The target is a RidA family protein from Streptomyces.

Target sequence: MPRTTLQPTGLFPSKPWGFSQVSVSAPGKIVSIAGQIPWDADGHVGATDREGQLRQALAHVLVAVEAAGGTSDDIQMLRLYLRDLESGHEADLVASVLTDVFGTVDPPASTWVGVQALAQPEYLVEVEAMAVVPTGPRNREARRGCCCAGCVEAADRALTDAA

Starting minibinder sequence: MRSFSFYLDKNGRLSDPFKLLLRNMLRRAAREAAAEGGDDERSPFREVVARRLEDGRLRIYLV

This is the structural model for those sequences.
Amino acid sequence: MPRTTLQPTGLFPSKPWGFSQVSVSAPGKIVSIAGQIPWDADGHVGATDREGQLRQALAHVLVAVEAAGGTSDDIQMLRLYLRDLESGHEADLVASVLTDVFGTVDPPASTWVGVQALAQPEYLVEVEAMAVVPTGPRNREARRGCCCAGCVEAADRALTDAA
Amino acid sequence: MRSFSFYLDKNGRLSDPFKLLLRNMLRRAAREAAAEGGDDERSPFREVVARRLEDGRLRIYLV
């Protein structure tokens, strides 16, 4: 049950920038997702740049929402904390990553703020999220027209063979 | 044609969180193509190609 997004006439058209002005959910369980950092399960930070760390943090948000029984469609709000954000320089980078992950049709709402520091010196990015997960059966299941799992498996096999 | 880049783990593989992110991105792209009048029973891409970059990242191409 995907989020419903709104573009009120009095607010600027944000969807090309990777976020919606308003995100509305159907009834469900409110899922709070702690700020995610670019630290893998083994404690390694592989990405050294802001874009790579943002993609890692968003990947962790997806892991978290799936643990709660949801999908990326159930995310309503993202808060991006960007260490040492250089005003005006990185909006295109953030917008590009958000559009890669969520598209431009119905992305979640989001806030992007610069911060002086995060919990560890190597973190450039932290992402907090809120989702609303439906309590009933889902109708969007993989049965309907989704070949994306096959494409991901094919990509994994191609990578494994090339290695 | 669309492409994305991902960092690899210490073993030269795409980590499980990045696999989930990639799956999400492919599923969304297929859904958006279907909403524009495409056939949602088929992949919008003929193939998915992976190449290693010189800097150690993996680039995924949707053809």
């Amino acid at each position: 049950m995907p989020r419903t997004t709104l573009q009120p006439t009095g607010l600027f058209p944000s969807k090309p920038w990777g976020f919606s002005q308003v995100s509305v959910s159907a009834p469900g369980k409110i899922v709070s997702i702690a700020g995610q950092i670019p630290w893998d399960a083994d404690g390694h930070v592989g990405a050294t740049d802001r874009e790579g760390q943002l993609r890692q943090a968003l990947a962790h948000v997806l892991v978290a929402v799936e643990a709660a029984g949801g999908t990326s469609d159930d995310i309503q709000m993202l808060r991006l904390y960007l260490r040492d954000l250089e005003s005006g320089h990185e909006a295109d980078l953030v917008a590009s990553v958000l559009t890669d992950v969520f598209g431009t049709v119905d992305p979640p709402a989001s806030t992007w703020v610069g911060v002086q520091a995060l919990a560890q010196p190597e973190y450039l990015v932290e992402v907090e999220a809120m989702a609303v997960v439906p309590t009933g059966p889902r109708n969007r299941e993989a049965r309907r027209g989704c070949c994306c799992a096959g494409c991901v498996e094919a990509a994994d096999r191609a990578l494994t063979d090339a290695a | 044609m669309r492409s994305f880049s991902f960092y690899l783990d210490k073993n030269g593989r795409l980590s499980d969180p990045f696999k989930l992110l990639l799956r999400n991105m492919l599923r969304r792209a297929a859904r958006e193509a279907a909403a524009e009048g495409g056939d949602d029973e088929r992949s919008p891409f003929r193939e998915v190609v992976a190449r290693r970059l010189e800097d150690g990242r993996l680039r995924i191409y949707l053809v």

All structures here were computed, so every effect on binding is a prediction rather than a measurement.

## Variant 1

The binder received asparagine in place of Lys19, serine in place of Leu21, isoleucine in place of Arg23 and leucine in place of Arg27. Leu21 had rested against target Arg55, Ala59 and Val101, Arg23 against target Val152, and Arg27 against target Cys146 and Cys148. The variant scored far below the starting design, which remained the incumbent. It could not be placed reliably, perhaps because small, polar serine left a hydrophobic patch uncovered.

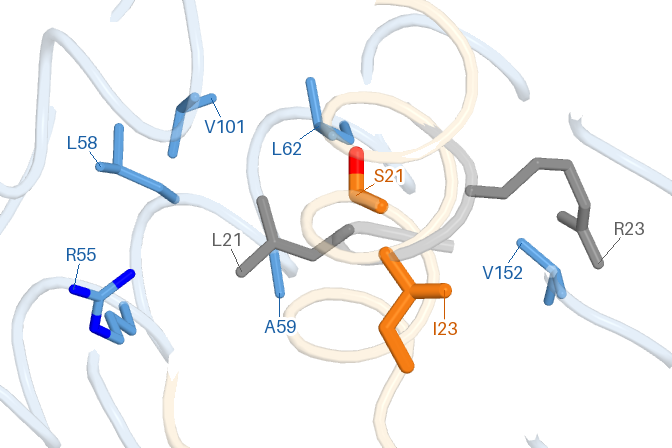
Serine in place of Leu21 and isoleucine in place of Arg23, overlaid on the incumbent's pose near target Ala59, Val101 and Val152, with old side chains gray, new ones orange and target residues blue. Throughout, dashed lines are the polar contacts of just the one model drawn; the discussion ignores those that don't recur across predictions.

## Variant 2

Methionine went in place of Leu8, glutamine in place of Lys10, alanine in place of Leu26 and leucine in place of Arg52. Lys10, in a loop, had formed a salt bridge with target Asp42, while Leu26, on the helix, had touched target Cys151. This was a poorer predicted binder. Its pose was uncertain, but losing either the charge or the packing could have been responsible.

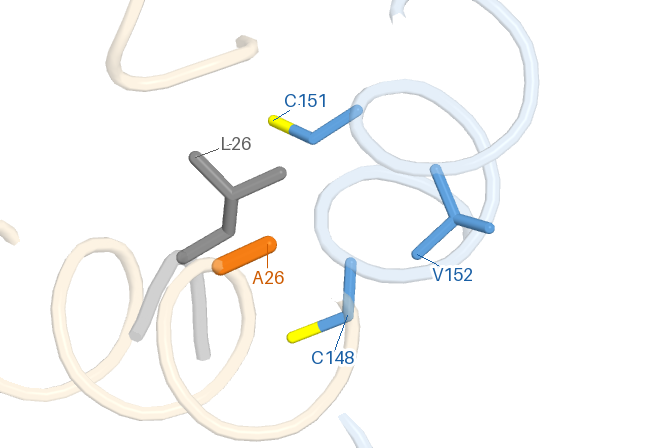
Alanine in place of Leu26, near target Cys148, Cys151 and Val152.

## Variant 3

The mutations were tyrosine in place of Leu14, arginine in place of Lys19, valine in place of Leu20 and glutamate in place of Ala30. Leu14 had contacted target Leu159, and Leu20 had covered target Leu62, Val63 and Glu66. The combination was computed to be unfavorable. No dependable pose emerged, though valine may have been too short to cover the same surface.

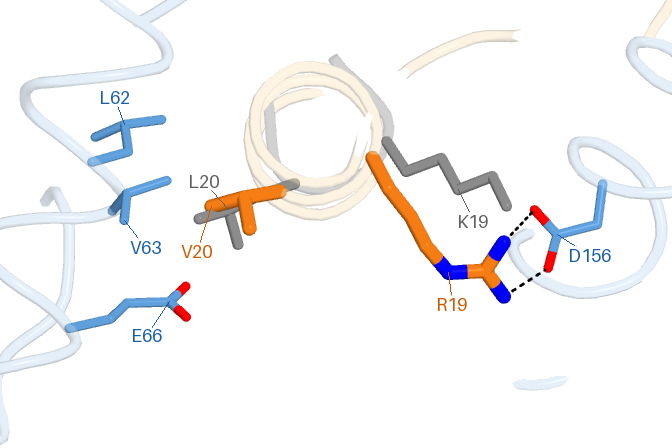
Valine in place of Leu20 and arginine in place of Lys19, with target Leu62, Val63, Glu66 and Asp156.

## Variant 4

This variant put glutamate in place of Lys19 and Asp40, arginine in place of Met25 and serine in place of Glu41. Only Met25 had made substantial contact, with target Asp100. The changes were expected to reduce affinity sharply, and the binding geometry was unresolved. Arginine might seem suited to an aspartate, but target Arg55 and Val101 lay nearby and may favor an uncharged partner.

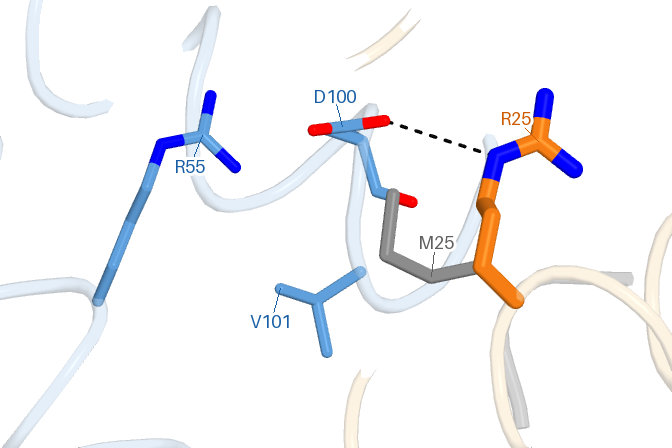
Arginine in place of Met25, near target Arg55, Asp100 and Val101.

## Variant 5

Next came glutamate in place of Pro17, glycine in place of Leu26, alanine in place of Glu41 and asparagine in place of Arg52. Pro17, early in the helix, had sat against target Ala59, His60 and Val63. The variant scored below the incumbent and lacked a reliable pose. Glutamate may have suited that largely nonpolar patch poorly, and glycine tends to loosen helices.

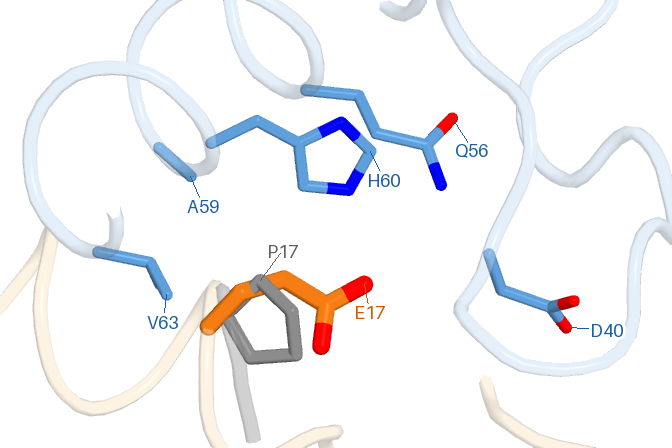
Glutamate in place of Pro17, near target Ala59, His60 and Val63.

## Variant 6

The helix received glutamine in place of Pro17, isoleucine in place of Leu21 and Arg27, and histidine in place of Met25. All had touched the target, with Pro17 and Leu21 sharing its Ala59. The result was a much poorer predicted binder with no clear placement. Several packing surfaces were probably disturbed together; even isoleucine differs from leucine, branching closer to the backbone.

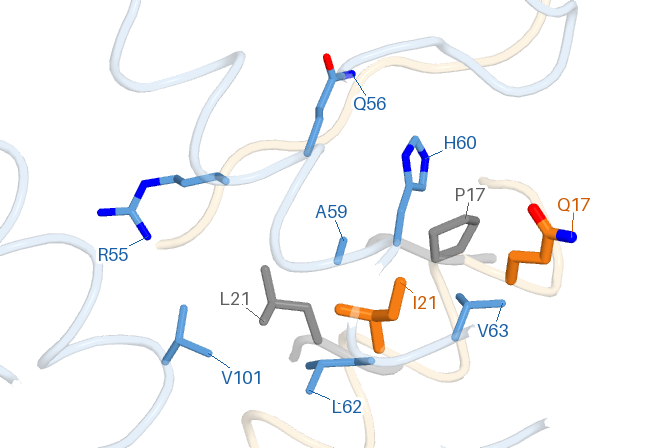
Isoleucine in place of Leu21 and glutamine in place of Pro17, near target Arg55, Ala59, His60 and Val101.

## Variant 7

Phenylalanine went in place of Tyr7, methionine in place of Lys10, tryptophan in place of Phe18 and histidine in place of Arg28. Tyr7 had hydrogen-bonded to target Asp49, and Phe18 had lain on target Arg55 and Gln56. Arg28 had engaged target Ser72, Asp73, Val101 and Phe102, close to the like charge of target Arg3.

The variant scored about level with the incumbent and was not kept. Tryptophan preserved the packing of Phe18, and histidine still reached target Ser72, Val101 and Phe102. The mutated positions lost their bonds to target Asp42, Asp49 and Asp73, a cost possibly offset by reduced repulsion and a new hydrogen bond from binder Glu32 to target Thr104.

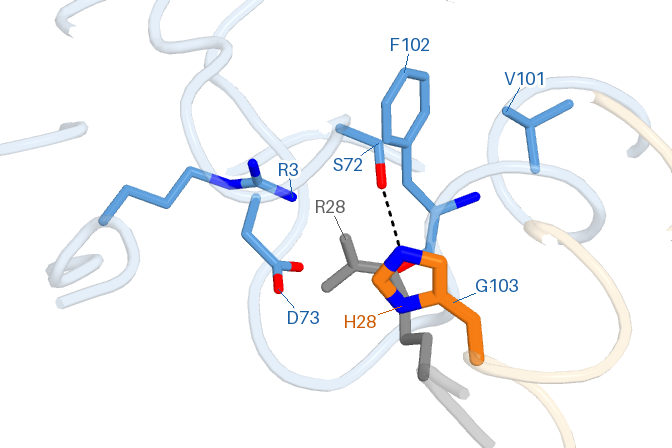
Histidine in place of Arg28, with target Arg3, Ser72, Asp73 and Phe102.

## Variant 8

The binder took glutamine in place of Phe18, glutamate in place of Met25 and Asp40, and tyrosine in place of Glu32. Phe18 and Met25 had supplied packing, whereas Glu32 had only grazed target Phe102 through Val105. The set was computed to be strongly unfavorable. Without a trustworthy pose, the loss of nonpolar side chains at positions 18 and 25 was only a plausible explanation.

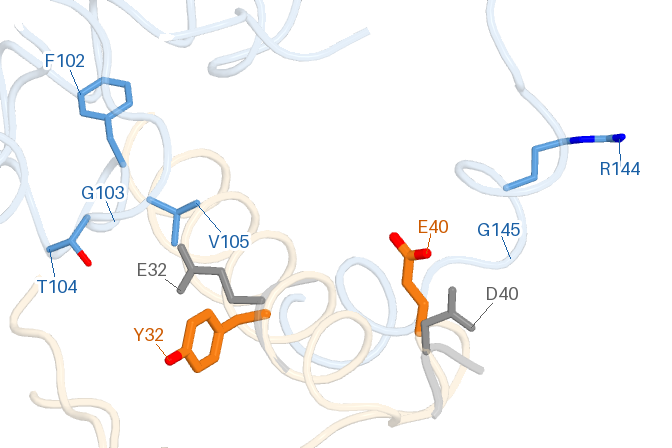
Tyrosine in place of Glu32 and glutamate in place of Asp40, with target Gly103, Thr104 and Gly145.

## Variant 9

This variant carried valine in place of Leu14, leucine in place of Phe18, glutamate in place of Asp40 and alanine in place of Glu41. Leu14 had met target Leu159, and Phe18 target Arg55 and Gln56. It scored below the incumbent, with its position uncertain. Both contact residues stayed hydrophobic but shrank, suggesting that reach and shape also mattered.

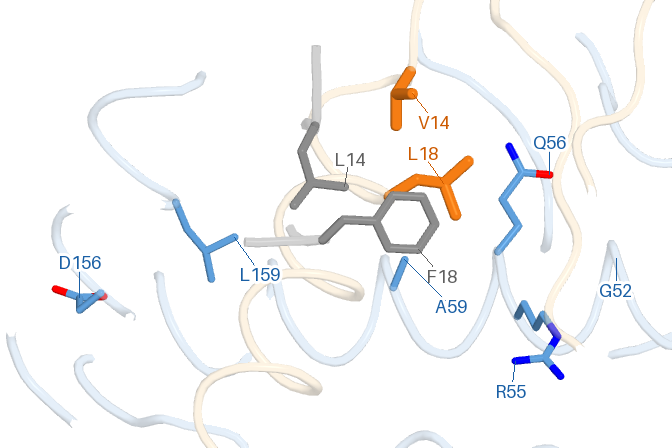
Leucine in place of Phe18 and valine in place of Leu14, with target Arg55, Gln56 and Leu159.

## Variant 10

Arginine was tried in place of Leu26, with serine in place of Ala30, glutamine in place of Glu32 and valine in place of Leu58. Leu26 had leaned on target Cys151, while the others had made marginal contact. The mutations were expected to reduce affinity. No firm pose was found, but a charged group may have been a poor match for cysteine's fairly nonpolar side chain.

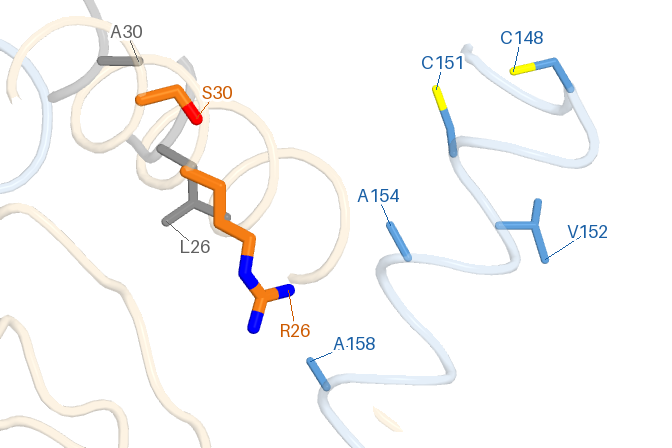
Arginine in place of Leu26 and serine in place of Ala30, near target Cys148 and Cys151.

## Variant 11

The mutations were arginine in place of Lys10, isoleucine in place of Leu26, alanine in place of Arg28 and aspartate in place of Glu32. Arg28 had combined hydrogen bonds and a salt bridge with its close approach to target Arg3, and Glu32 had skimmed the target loop around Thr104. The variant scored far above the incumbent and replaced it, carrying all four mutations forward.

Asp32 lay against target Gly103 and Thr104, hydrogen-bonding to the threonine's backbone and side chain. Ala28 kept only the packing against target Phe102. Arg10 and Ile26 preserved their predecessors' contacts, while Met25 gained target Val101. The shorter aspartate probably fitted the loop better, and alanine may have relieved repulsion, although neither was tested alone.

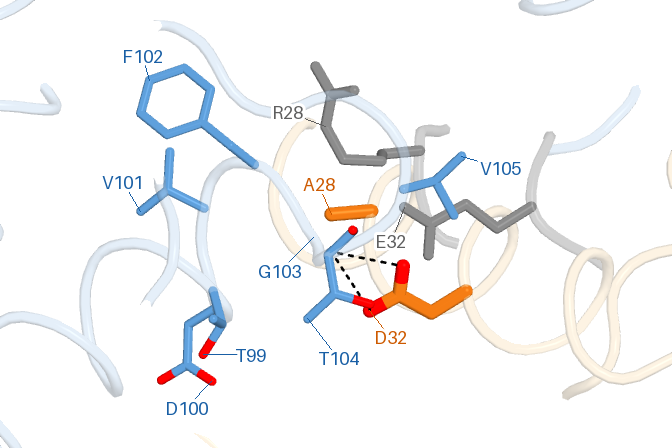
Alanine in place of Arg28 and aspartate in place of Glu32, near target Phe102, Gly103 and Thr104.

## Variant 12

The new incumbent received glutamine in place of Tyr7 and Glu41, arginine in place of Met25 and glutamate in place of Asp32. Tyr7 and Asp32 had hydrogen-bonded to target Asp49 and Thr104, respectively. This was a far poorer predicted binder, lacking a settled pose. Lengthening the acid may have spoiled its bonding geometry, but the charge at position 25 was also suspect.

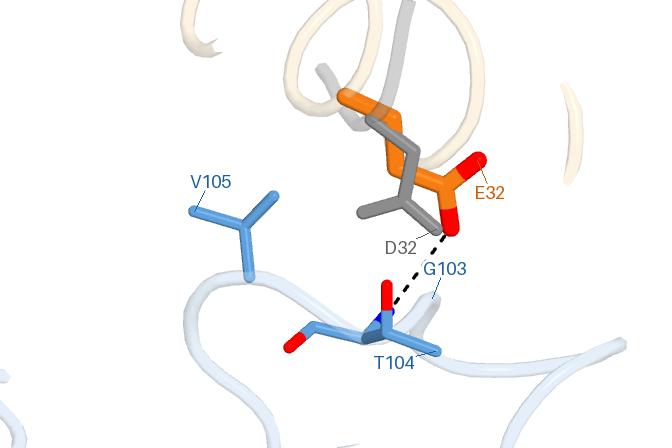
Glutamate in place of Asp32, near target Gly103, Thr104 and Val105.

## Variant 13

Lysine went in place of Ala30, threonine in place of Gly37, proline in place of Arg52 and valine in place of Ile60. Ala30 had brushed target Cys148, and Ile60 target Leu159. The set was expected to enhance affinity, and this variant became the incumbent.

Among the new residues, only Lys30 made steady contact, lying against target Cys147 and Cys151. Elsewhere, Arg27 gained a salt bridge to target Asp73, while Arg2 lost its bridge to target Asp100. Lysine's long chain may have added useful packing, though the other mutations could have helped indirectly.

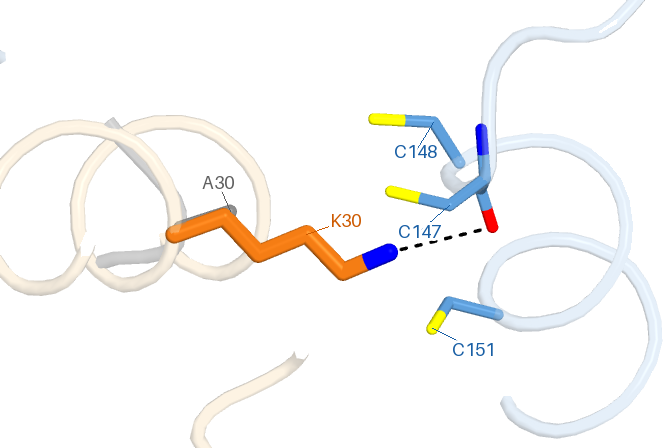
Lysine in place of Ala30, near target Cys147, Cys148 and Cys151.

## Variant 14

This variant had leucine in place of Arg2, alanine in place of Phe18, phenylalanine in place of Asp32 and isoleucine in place of Leu58. Phe18 had covered target Arg55, Gln56 and Ala59, and Asp32 had bonded to target Thr104 and Val105. It scored far below the incumbent and could not be positioned reliably. Losing the ring at position 18, the hydrogen-bond acceptor at 32, or both was the likely cause.

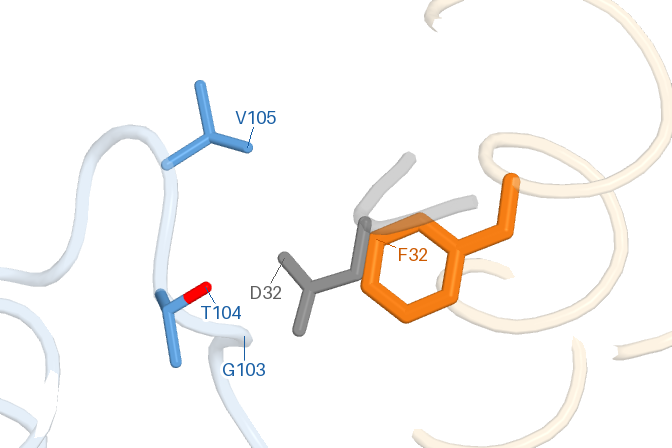
Phenylalanine in place of Asp32, overlaid on the incumbent's pose near target Gly103, Thr104 and Val105.

## Variant 15

The binder received glutamine in place of Arg23, arginine in place of Met25, proline in place of Ala28 and glutamate in place of Phe45. Met25 had nestled among target Arg55, Asp100 and Val101, with Ala28 against target Phe102. The changes were computed to be highly unfavorable, leaving the pose undetermined. Besides the charge at position 25, a proline within the helix may have distorted the backbone.

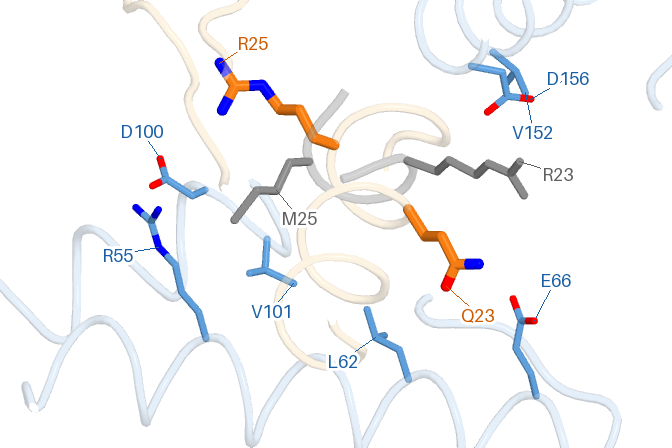
Arginine in place of Met25 and glutamine in place of Arg23, overlaid on the incumbent's pose with target Arg55, Asp100, Val101 and Val152.

## Variant 16

Methionine went in place of Leu14, arginine in place of Lys19, phenylalanine in place of Leu21 and lysine in place of Arg31. Leu21 had fitted among target Arg55, Leu58, Ala59, Leu62 and Val101, and Arg31 had paired with target Asp73. The modelled interface deteriorated markedly.

Phe21 no longer reached target Leu58 or Leu62, and Met14 traded target Leu159 for Ala155. Lys31 kept its salt bridge and Arg19 formed another with target Asp156, but Phe4, Tyr7 and Phe18 lost contacts. The larger ring may have kept the helix from seating properly.

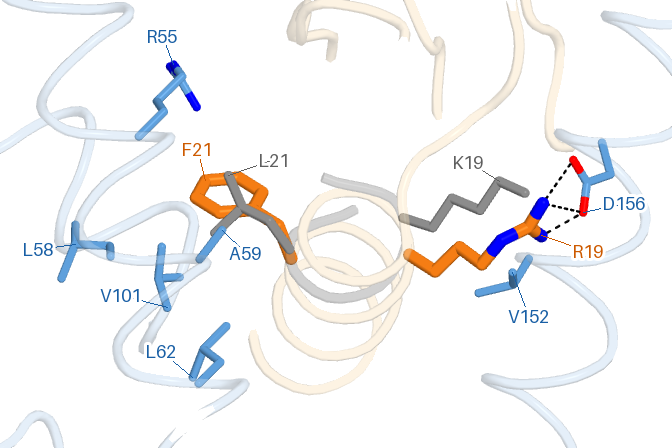
Phenylalanine in place of Leu21 and arginine in place of Lys19, with target Leu58, Leu62, Val101 and Asp156.

## Variant 17

The mutations were valine in place of Phe18, tyrosine in place of Leu20, glutamate in place of Lys30 and isoleucine in place of Ala50. Phe18 and Leu20 had lined the target helix from Arg55 to Glu66, and Lys30 had met target Cys147 and Cys151. The variant was a much poorer predicted binder. Tyr20 retained leucine's partners, but Val18 scarcely reached the target and Glu30 moved to target Cys146. Reduced packing at positions 18 and 30 may have outweighed Ile50's new contact with target Ala155.

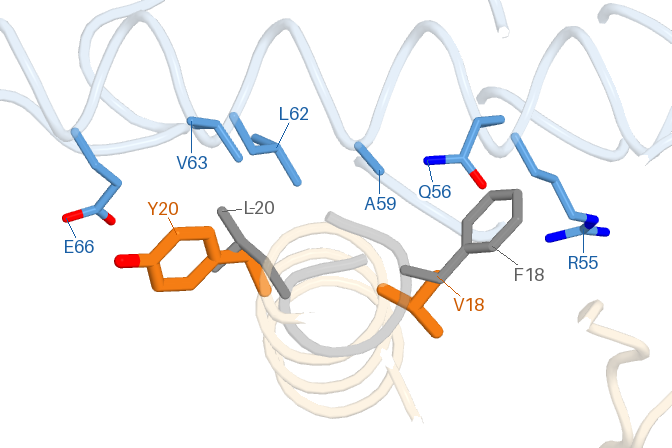
Tyrosine in place of Leu20 and valine in place of Phe18, with target Gln56, Ala59, Leu62 and Glu66.

## Variant 18

Phenylalanine was put in place of Tyr7, glutamate in place of Leu14, leucine in place of Ala50 and alanine in place of Leu58. Tyr7 had touched target Gly46 and Ala47 and bonded to Asp49, while the others had lain on or near target Leu159. The modelled interface deteriorated greatly.

The binder shifted: Phe7 met target Asp40 and Gly46, the other new residues made no lasting contact, and Phe18 left target Arg55 and Gln56. Tyrosine's hydroxyl had been dispensable in variant 7, so the changes around target Leu159 seemed the likelier cause.

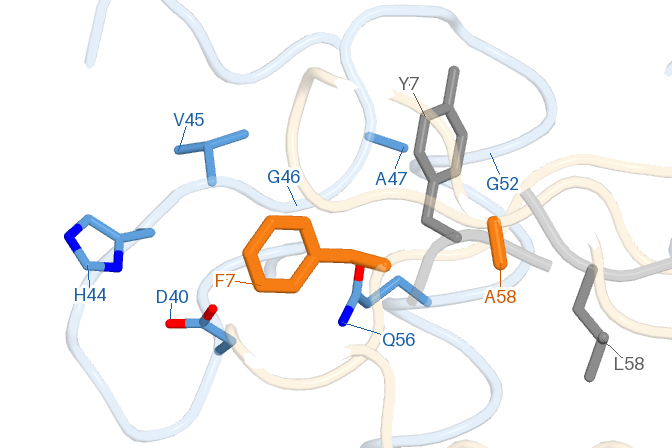
Phenylalanine in place of Tyr7 and alanine in place of binder Leu58, with target Asp40, Gly46 and Ala47.

## Variant 19

This variant placed glutamate in place of Phe4, phenylalanine in place of Pro17, lysine in place of Met25 and tyrosine in place of Ile26. Phe4 and Met25 had shared target Asp100, Pro17 had met target Ala59, His60 and Val63, and Ile26 target Cys151. It scored far below the incumbent and gave no credible pose. Repulsion between Glu4 and target Asp100, or crowding by the new rings, could have contributed.

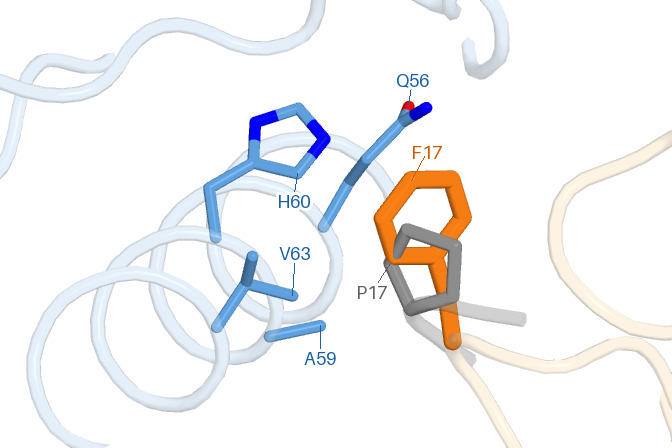
Phenylalanine in place of Pro17, near target Ala59, His60 and Val63.

## What the predictions favor

Variant 13 was the best design overall and a far better predicted binder than the start. It combined Arg10, Ile26, Ala28 and Asp32 from variant 11 with Lys30, Thr37, Pro52 and Val60.

Final sequence: MRSFSFYLDRNGRLSDPFKLLLRNMIRAAKRDAAAETGDDERSPFREVVARPLEDGRLRVYLV

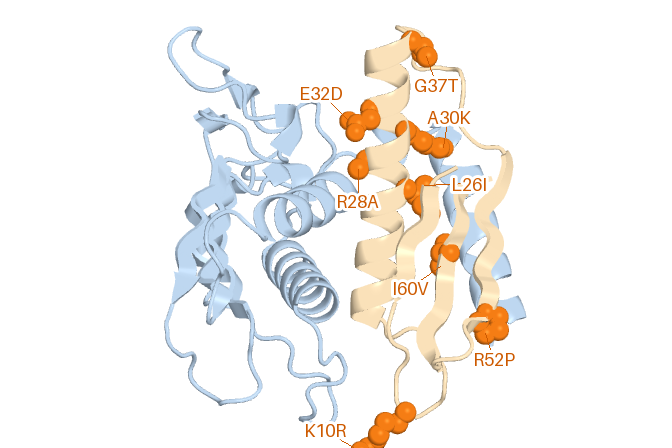
The final complex, with the target pale blue, the binder pale orange and side chains that differ from the start as orange spheres.

Because mutations always came in groups, preferences at single positions are inferences. The predictions favor a nonpolar helix face against the target's Arg55 to Glu66 stretch and its Asp100 and Val101: compact Pro17, an aromatic residue at 18, leucines at 20 and 21, and methionine at 25. Leu14 and a leucine or isoleucine at 26 extend the packing to target Leu159 and Cys151.

Around this core, the models favor small Ala28 against target Phe102 together with short, acidic Asp32 at the target's Thr104 loop, and long Lys30 beside the target cysteines. Polar contacts link binder Tyr7 to target Asp49, Arg10 to target Asp42, Asn24 to target Ser72, and Arg27 and Arg31 to target Asp73.

The predictions argue against charged or polar residues at binder position 25, smaller nonaromatic residues at 18, replacing Leu14, Pro17 or Leu21, enlarging Asp32, and putting proline in the middle of the helix.